# Designing a minibinder for a Legionella phage envelope protein

The target was a phage envelope protein from Legionella.

Target sequence: MQNTPSNIAIKIKDLCVARAKSPGDFTEFTNQLMALGVIRQTYDVLEDSLYFYSKDTMLYRLALSETTNKANQTKFIFGDSLDEARVKNAIENLDTKKLSVFEFHRELAQAGIVYVSVFLNMKTIYYFGQDGKYFLEKY

Starting binder: DDELRAELAALRAWAYALGYGALALAARRQVEEEAEEDEDDDEVEERFEEVLAELLRRFEEFYDRLRDAIRRKYRRRRR

Predicted structure:
């Protein structure tokens, strides 16, 4: 008996559902993802989808558009280029309770962010802009 | 202060990893598990929207509680 890519995808899906219903300790969630082989995850802000990668494989893709009524989706307006100062301001406002998480994602889009990639091994978050520029932070 | 920033960044990384997609999946599973024989597709979809809205509200509350806990941790570190 072995873990195949399709078995791993099911486990990631079930983990995401379980954590959505009972968020629990976020360190535990990250450790569980890494135990399944996830080294990088990407949130596509435009598509509103999540990608979970191992070194050699895209293990699971979770697309919001495939699970919701599209008439109820909120469309963000995207900036043309990375506005690093606006990203930093949005982070400050989220951290000081001036923005909700949803409002924060809207601000990221307006600042031109199209991808947010977390490199779990490196504890680094990359924010990629519409123009190909990027900003990063370590945690 | 750098520790505070780093811990808040870790919280943001967690939020990106969970995403609204996971909340929608959870809502869809719940609605499908609870579906009644006499519900039509429109009724099922309306309940999905209600469940998703509640999960989103709870996610925001959970994030707020974690952020507050992190910030309190570093306020209590006094000289």
């Amino acid at each position: 008996m072995q873990n195949t890519p399709s078995n791993i995808a099911i486990k990631i899906k079930d983990l995401c559902v379980a954590r959505a219903k009972s968020p629990g300790d976020f360190t535990e969630f990250t450790n569980q993802l890494m135990a399944l082989g996830v080294i990088r995850q990407t949130y596509d802000v435009l598509e509103d989808s999540l990608y979970f990668y191992s070194k050699d494989t895209m293990l699971y893709r979770l697309a919001l558009s495939e699970t919701t009524n599209k008439a109820n989706q909120t469309k963000f307006i995207f900036g043309d280029s990375l506005d690093e100062a606006r990203v930093k301001n949005a982070i400050e406002n989220l951290d000081t309770k001036k923005l909700s998480v949803f409002e924060f994602h809207r601000e990221l889009a307006q600042a031109g962010i199209v991808y947010v990639s977390v490199f779990l091994n490196m504890k680094t978050i990359y924010y990629f802009g519409q123009d190909g520029k990027y900003f990063l932070e370590k945690y | 202060d750098d520790e505070l920033r780093a811990e808040l960044a870790a919280l943001r990384a967690w939020a990106y990893a969970l995403g609204y997609g996971a909340l929608a999946l959870a809502a869809r599973r719940q609605v499908e598990e609870e579906a009644e024989e006499d519900e039509d597709d429109d009724e099922v979809e309306e309940r999905f929207e209600e469940v998703l809205a509640e999960l989103l509200r709870r996610f925001e509350e959970f994030y707020d509680r974690l952020r507050d806990a992190i910030r309190r941790k570093y306020r209590r570190r006094r000289r």

All structures and outcomes described here were predicted by a model, not measured in an experiment.

## Trial 1: Leu52 to Arg, Tyr63 to Phe

Both substitutions lay in the binder's third helix, where Leu52 had no steady contact and Tyr63 rested on the target's Leu94 and Val101. Predicted binding was unchanged. Arg52 found no partner and Phe63 kept the same contacts, suggesting that the hydroxyl was dispensable.

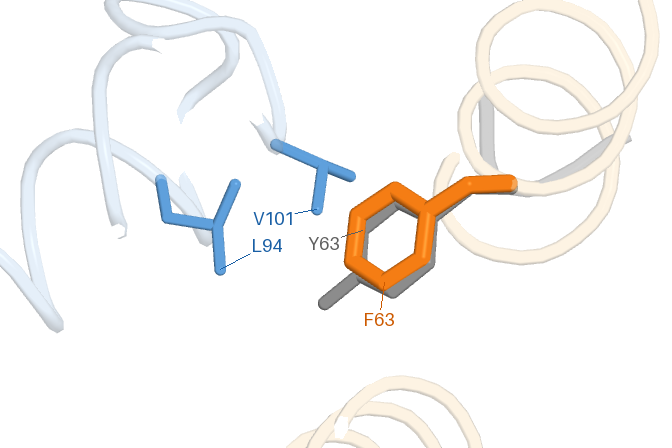
Tyr63 to Phe beside Leu94 and Val101, with the old side chain gray, the new one orange and target residues blue. These views use one predicted model apiece and draw its polar contacts as dashes; some don't hold up in repeat predictions, and the text doesn't count them.

## Trial 2: Leu8 to Phe, Ala17 to Leu, Leu18 to Phe

In the binder's first helix, Leu8 touched the target's Asp95 and Ala17 its Phe29; Leu18, in the following loop, met Arg19, Ala20 and Phe29. The set was predicted to be neutral. Both phenylalanines kept the old partners, while Leu17 also reached the target's Phe26 and Gln41, without evident benefit.

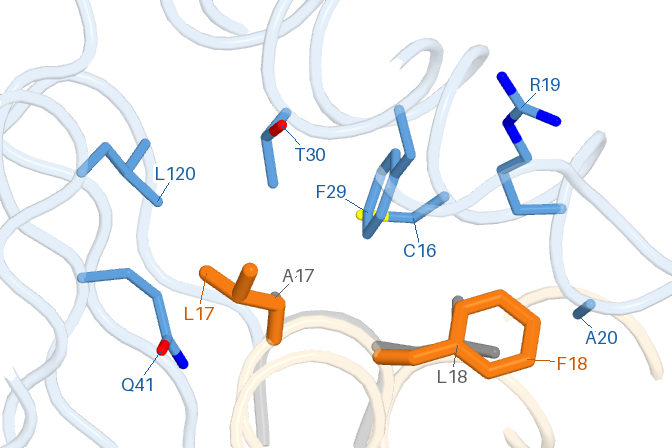
Ala17 to Leu and Leu18 to Phe near target Arg19, Ala20, Phe29 and Gln41.

## Trial 3: Ala22 to Ser, Glu60 to Asn

Ala22, in the binder's second helix, touched the target's Cys16. Glu60 lay against the target's Ser100 and Val101 and hydrogen-bonded to the backbone of Val101 and Phe102. Computed binding held steady. Ser22 stayed on Cys16, while Asn60 lost the hydrogen bonds, which were apparently not essential.

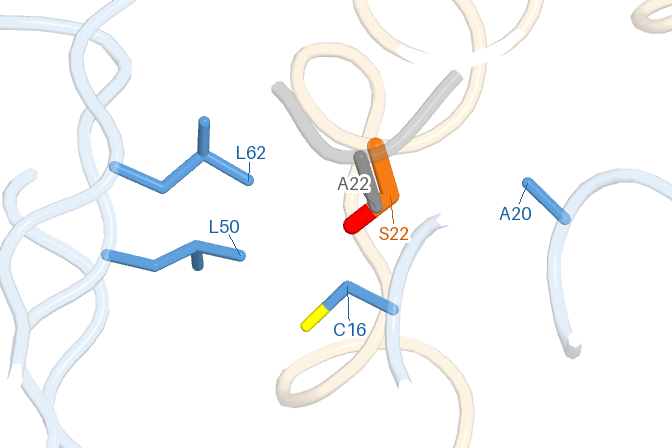
Ala22 to Ser among target Cys16, Ala20, Leu50 and Leu62.

## Trial 4: Gly19 to Ser, Gly21 to Pro

The binder's Gly19, in the loop, had no lasting contact, and Gly21, early in the second helix, grazed the target's Leu62 and Leu64. Predicted binding improved, and this variant became the parent sequence, the basis for later comparisons.

Pro21 packed against the target's Asp48 and Ser49, while Ser19 brushed Tyr43, Leu50 and His105. Replacing flexible glycines may have steadied the turn, and proline often suits the start of a helix, but neither substitution was tested alone.

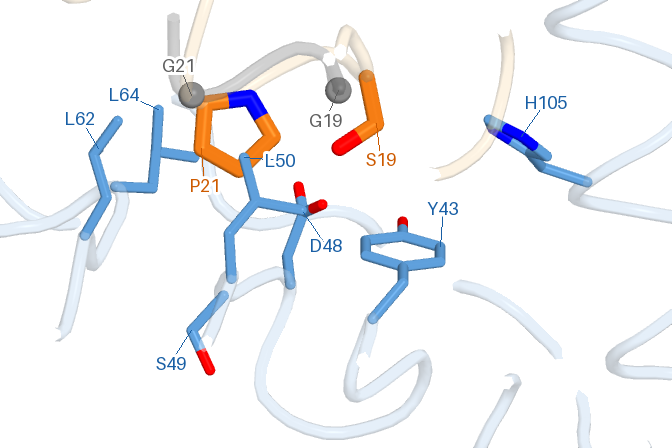
Gly21 to Pro and Gly19 to Ser near target Tyr43, Asp48, Ser49 and Leu50.

## Trial 5: Leu18 to Phe, Tyr20 to Phe, Ala24 to Gly

The binder's Leu18 touched the target's Arg19, Tyr20 its Leu64, and Ala24 skimmed Leu64 and Thr67. These substitutions were predicted to be harmless. Phe18 added the target's Ala20 and Phe29, Phe20 shifted to Phe102 and His105, and Gly24 remained peripheral, perhaps an even trade.

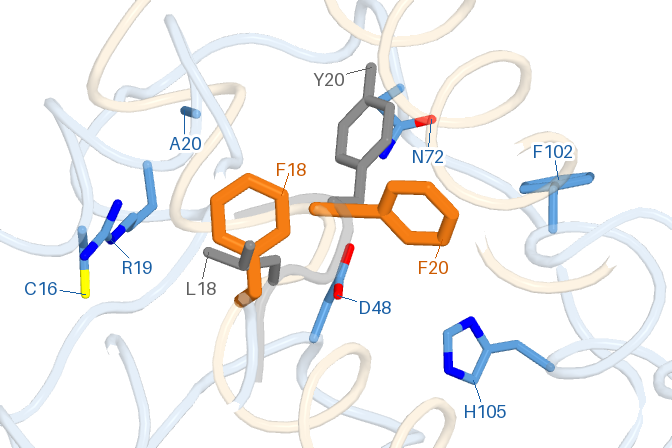
Leu18 to Phe and Tyr20 to Phe near target Arg19, Ala20, Phe102 and His105.

## Trial 6: Leu18 to Gly, Pro21 to Ala, Phe62 to Lys

The binder's Leu18 lay on the target's Arg19, Pro21 on Asp48 and Ser49, and Phe62 on Pro23 and Gly24. Computed binding barely moved. Gly18 nearly lost contact, Ala21 met the target's Leu64, and Lys62 retained Pro23. Proline itself therefore seemed unnecessary for the earlier gain.

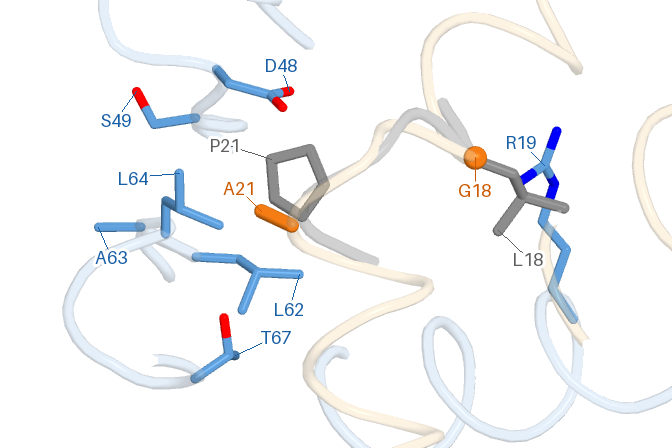
Pro21 to Ala and Leu18 to Gly near target Arg19, Asp48, Ser49 and Leu64.

## Trial 7: Tyr16 to Phe, Ala17 to Ile, Tyr20 to Leu

The binder's Tyr16 sat among the target's Phe104, Leu108, Val116, Ile125 and Tyr127, hydrogen-bonding to the last. Ala17 touched the target's Phe29 and Gln41, and Tyr20 its Leu64. The combination was predicted to stabilize the complex and became the parent sequence.

Phe16 gave up the hydrogen bond but kept the pocket and added the target's His105. Ile17 extended to Phe52, and Leu20 stayed on Leu64. A closer fit to this largely nonpolar surface was a plausible cause, though the credit could not be divided.

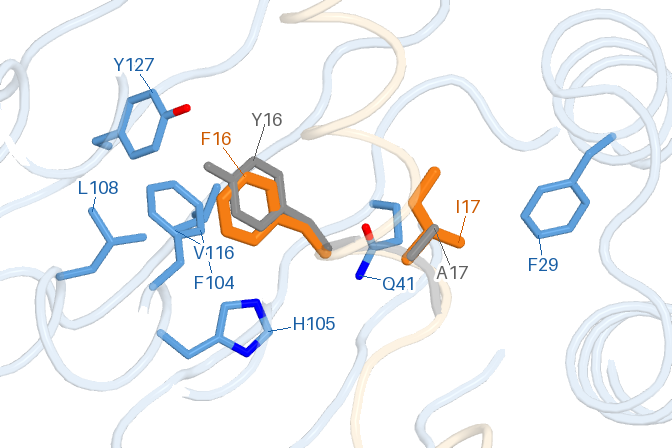
Tyr16 to Phe and Ala17 to Ile among target Phe29, Gln41, Phe104, His105 and Tyr127.

## Trial 8: Leu25 to Ala, Ala26 to Glu

In the binder's second helix, Leu25 packed against the target's Lys13, Val17, Leu62 and Thr67, and Ala26 against Val17. Computed binding went down. Ala25 retained only Leu62, Glu26 touched Val17 and Lys21, and the binder's Arg29 lost its salt bridge to Asp14. Removing leucine's nonpolar bulk probably contributed.

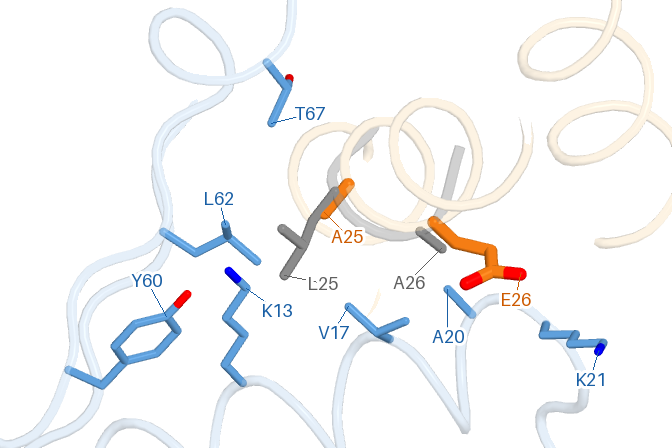
Leu25 to Ala and Ala26 to Glu near target Lys13, Val17, Lys21 and Leu62.

## Trial 9: Arg12 to Phe, Ala24 to Trp, Tyr63 to Val

The binder's Arg12 lay along the target's Ile91, Leu94 and Phe104 and formed salt bridges with Asp95 and Glu137. Ala24 touched the target's Thr67, and Tyr63 its Leu94 and Val101. The set was predicted to be strongly deleterious. The model could not place the binder reliably; lost charge pairing, crowding at position 24 or the missing ring at 63 could each have been responsible.

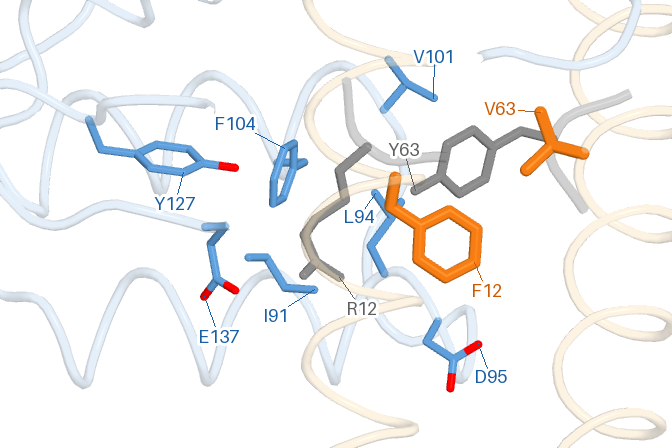
Arg12 to Phe and Tyr63 to Val with target Leu94, Asp95, Val101 and Glu137.

## Trial 10: Ala13 to Val, Phe48 to Leu, Leu55 to Ala

The binder's Ala13 faced the target's Phe26 and Val118, Phe48 touched Thr68, and Leu55 grazed Ala20. Predicted binding stayed level. Val13 added the target's Ile125 and Tyr139, while both smaller replacements loosened their contacts. Position 13 apparently had room for a little more bulk.

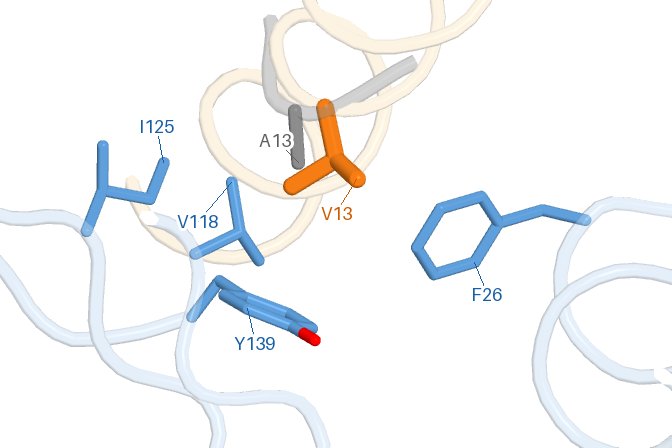
Ala13 to Val among target Phe26, Val118, Ile125 and Tyr139.

## Trial 11: Phe16 to His, Glu49 to Tyr, Tyr63 to Asn

The binder's Phe16 filled the pocket around the target's Phe104, Glu49 formed a salt bridge with Lys70 and a hydrogen bond with Asn72, and Tyr63 covered Leu94 and Val101. Computed binding fell sharply. No dependable arrangement of the complex emerged. Putting more polar groups into two nonpolar sites was a likely, though unisolated, cause.

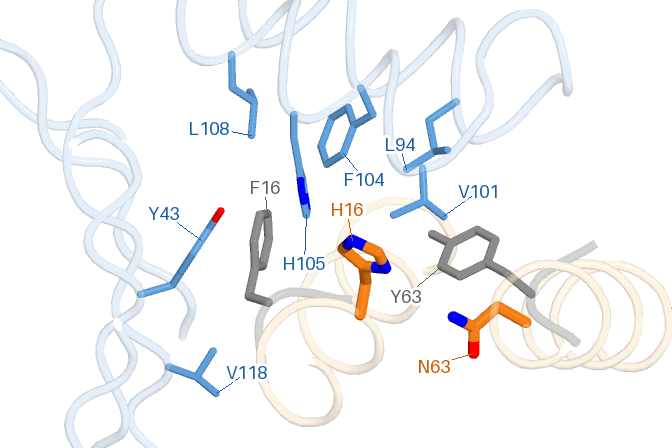
Phe16 to His and Tyr63 to Asn, overlaid on the parent's pose, near target Leu94, Val101, Phe104 and Leu108.

## Trial 12: Leu8 to Phe, Ala9 to Arg, Ala24 to Glu

The binder's Leu8 touched the target's Asp95, Ala9 its Glu137 and Tyr139, and Ala24 its Thr67. Together the substitutions were predicted to be very harmful.

Phe8, tolerated in trial 2, stayed on Asp95. Arg9 kept alanine's partners and hydrogen-bonded to the target's Lys138 backbone, but the binder's Arg5 and Ala6 lost their contacts there. Glu24 approached the target's Asp48, so both charge repulsion and disturbance of the first helix were candidate explanations.

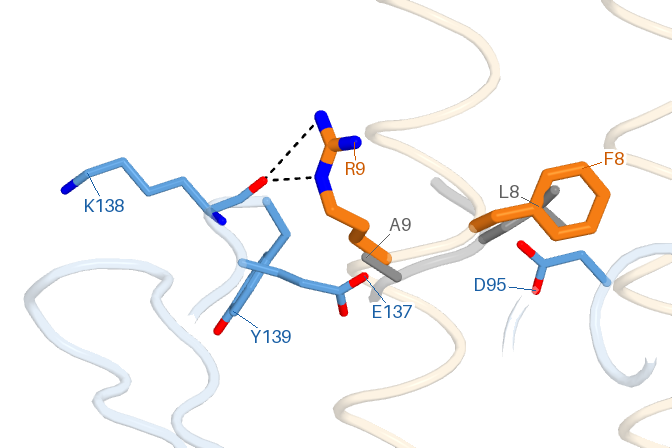
Ala9 to Arg and Leu8 to Phe beside target Asp95, Glu137, Lys138 and Tyr139.

## Trial 13: Glu45 to Gln, Leu52 to Asp, Arg67 to Met

In the binder's third helix, Glu45 and Leu52 only skimmed the target's loop between Thr68 and Asn72. Arg67 hydrogen-bonded to the target's Leu94 backbone and touched Asp95 and Lys97. Predicted binding was reduced. Gln45 hydrogen-bonded to Asn69 and Asp52 had no partner. Met67 kept the packing but could not donate arginine's hydrogen bond, which may have mattered.

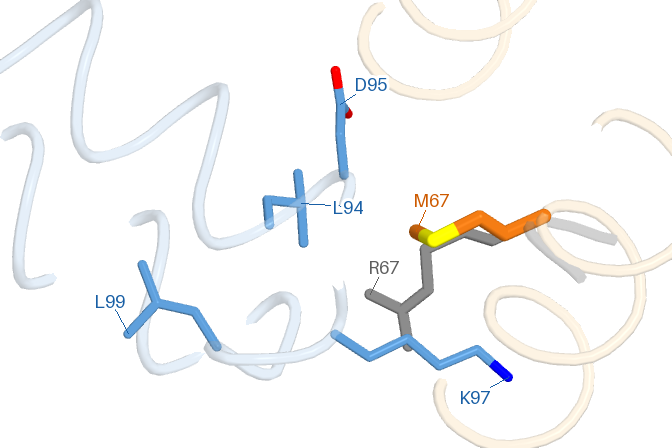
Arg67 to Met near target Leu94, Asp95, Lys97 and Leu99.

## Trial 14: Ala22 to Tyr, Arg28 to Thr, Glu45 to Leu

The binder's Ala22 lightly touched the target's Ala20, Leu50 and Leu62, Arg28 hydrogen-bonded to the Thr67 backbone, and Glu45 grazed Thr68 and Asn69. The variant was predicted to destabilize the complex greatly.

Thr28 preserved the hydrogen bond, Leu45 met the target's Lys70, and Tyr22 reached Cys16, Val17, Leu50, Phe52, Tyr60 and Leu62. The binder's Ala26 lost Val17, however, so the large ring may have nudged the helix out of place.

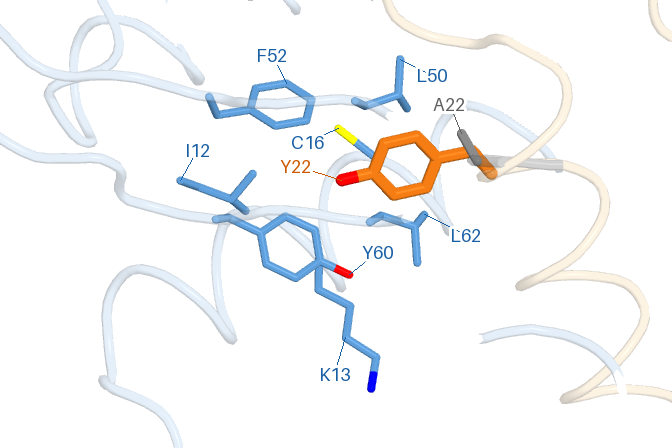
Ala22 to Tyr among target Cys16, Leu50, Phe52, Tyr60 and Leu62.

## Trial 15: Leu8 to Lys, Ser19 to Ala, Glu49 to Leu

The binder's Leu8 touched the target's Asp95 and Ser19 its Tyr43, while Glu49 bonded with Lys70 and Asn72. The predicted effect was neutral. Lys8 only brushed Asp95, Ala19 kept Tyr43, and Leu49 lost both bonds. Neither the serine hydroxyl nor that salt bridge appeared necessary.

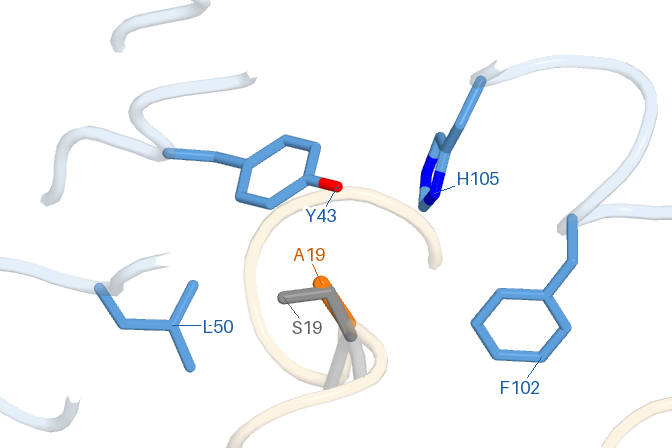
Ser19 to Ala near target Tyr43, Leu50, Phe102 and His105.

## Trial 16: Phe16 to Tyr, Ala22 to Met, Asp64 to Trp

The binder's Phe16 occupied its pocket, Ala22 sat close to the target's Leu50, and Asp64 formed a salt bridge with Lys97. These substitutions were predicted to be harmful.

Tyr16 moved toward the target's Leu94 and Val101, hydrogen-bonding to the Leu99 backbone. Met22 met Cys16, Phe29 and Leu50, and Trp64 touched Lys98. Since tyrosine had fitted the pocket in the starting design, bulk at position 22 or 64 may have driven the shift.

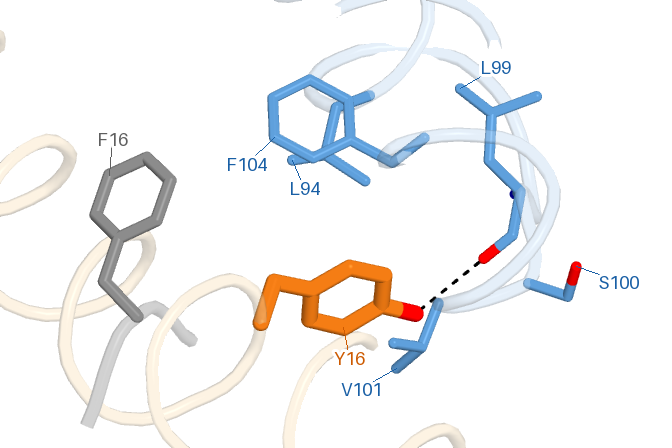
Phe16 to Tyr, with the old binder overlaid on the new pose, near target Leu94, Leu99, Val101 and Phe104.

## Trial 17: Arg29 to Met, Glu49 to Arg

The binder's Arg29 paired with the target's Asp14 and touched Val17, but lay near the positive Lys13; Glu49 bonded with Lys70 and Asn72. Computed binding was essentially unchanged. Met29 packed on Lys13 and Val17, perhaps shedding an attraction and a repulsion together, and Arg49 had no steady partner.

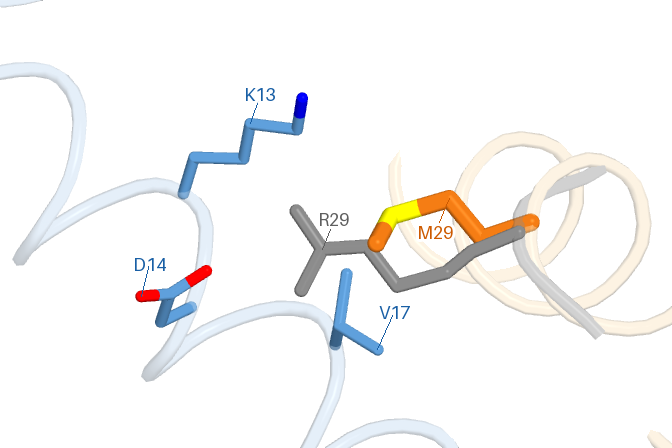
Arg29 to Met beside target Lys13, Asp14 and Val17.

## Trial 18: Leu8 to Ile, Trp14 to Phe, Glu60 to Asp

The binder's Leu8 touched the target's Asp95, Trp14 covered Pro23 through Phe26, and Glu60 hydrogen-bonded to the backbone of Val101 and Phe102. The changes were predicted to be harmless. Ile8 loosened its contact, Asp60 kept the Val101 bond, and Phe14 traded Gly24 for Phe29, so a smaller ring seemed sufficient.

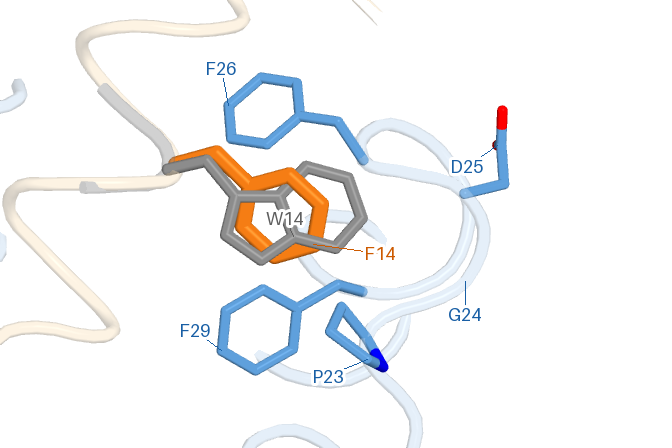
Trp14 to Phe against target Pro23, Gly24, Asp25, Phe26 and Phe29.

## Trial 19: Ala6 to Arg, Pro21 to Met

The binder's Ala6 touched the target's Tyr139, and Pro21 nestled among Tyr43, Asp48, Ser49, Leu50, Leu62 and Leu64. Predicted binding was reduced. Arg6 kept Tyr139, while Met21 lost Tyr43 and Ser49 and the binder's Leu20 left Leu64. With alanine tolerated earlier, methionine's length was a possible cause, though Arg6 could not be excluded.

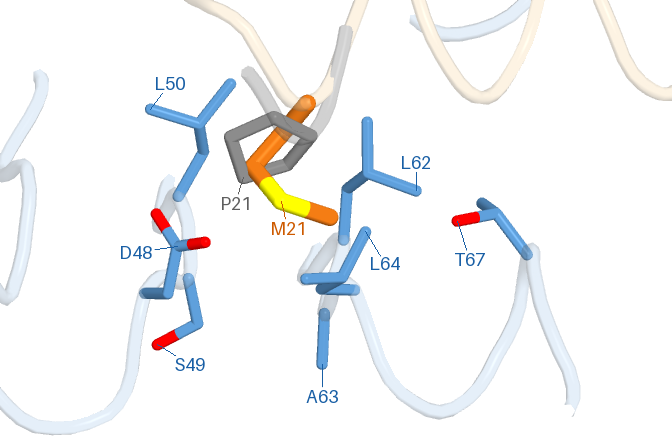
Pro21 to Met among target Asp48, Ser49, Leu50, Leu62 and Leu64.

## What this target wants from a binder

The best design came from trial 7, carrying Tyr16 to Phe, Ala17 to Ile, Gly19 to Ser, Tyr20 to Leu and Gly21 to Pro. Its interface was confidently modelled, and its predicted binding was improved over the start.

Final binder: DDELRAELAALRAWAFILSLPALALAARRQVEEEAEEDEDDDEVEERFEEVLAELLRRFEEFYDRLRDAIRRKYRRRRR

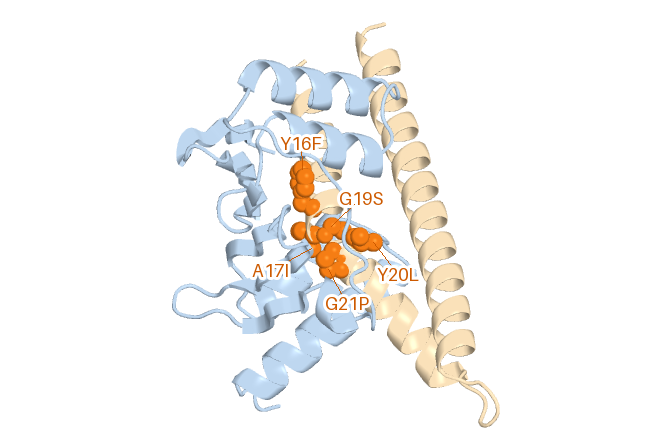
The whole final complex, with the target pale blue, the binder pale orange and side chains that differ from the start as orange spheres.

Although substitutions always came in groups, the predictions favored a nonpolar core: binder Phe16 in the pocket around the target's Phe104 and Tyr127, Ile17 against Phe29 and Phe52, and Leu25 against Val17 and Leu62. They also favored aromatic rings at binder positions 14 and 63, facing the target's Phe26 and Val101 respectively. The best design retained Arg12 between the target's Asp95 and Glu137, and Arg67 bonded to its Leu94 backbone.

Compact side chains suited binder positions 19, 21, 22 and 24, whereas 8, 18, 29, 49 and 60 accepted varied chemistry. The predictions argued against bulk at 21, 22 or 24, acid near the target's Asp48, arginine at binder position 6 or 9, and trading the rings at 16 and 63 for smaller or more polar groups.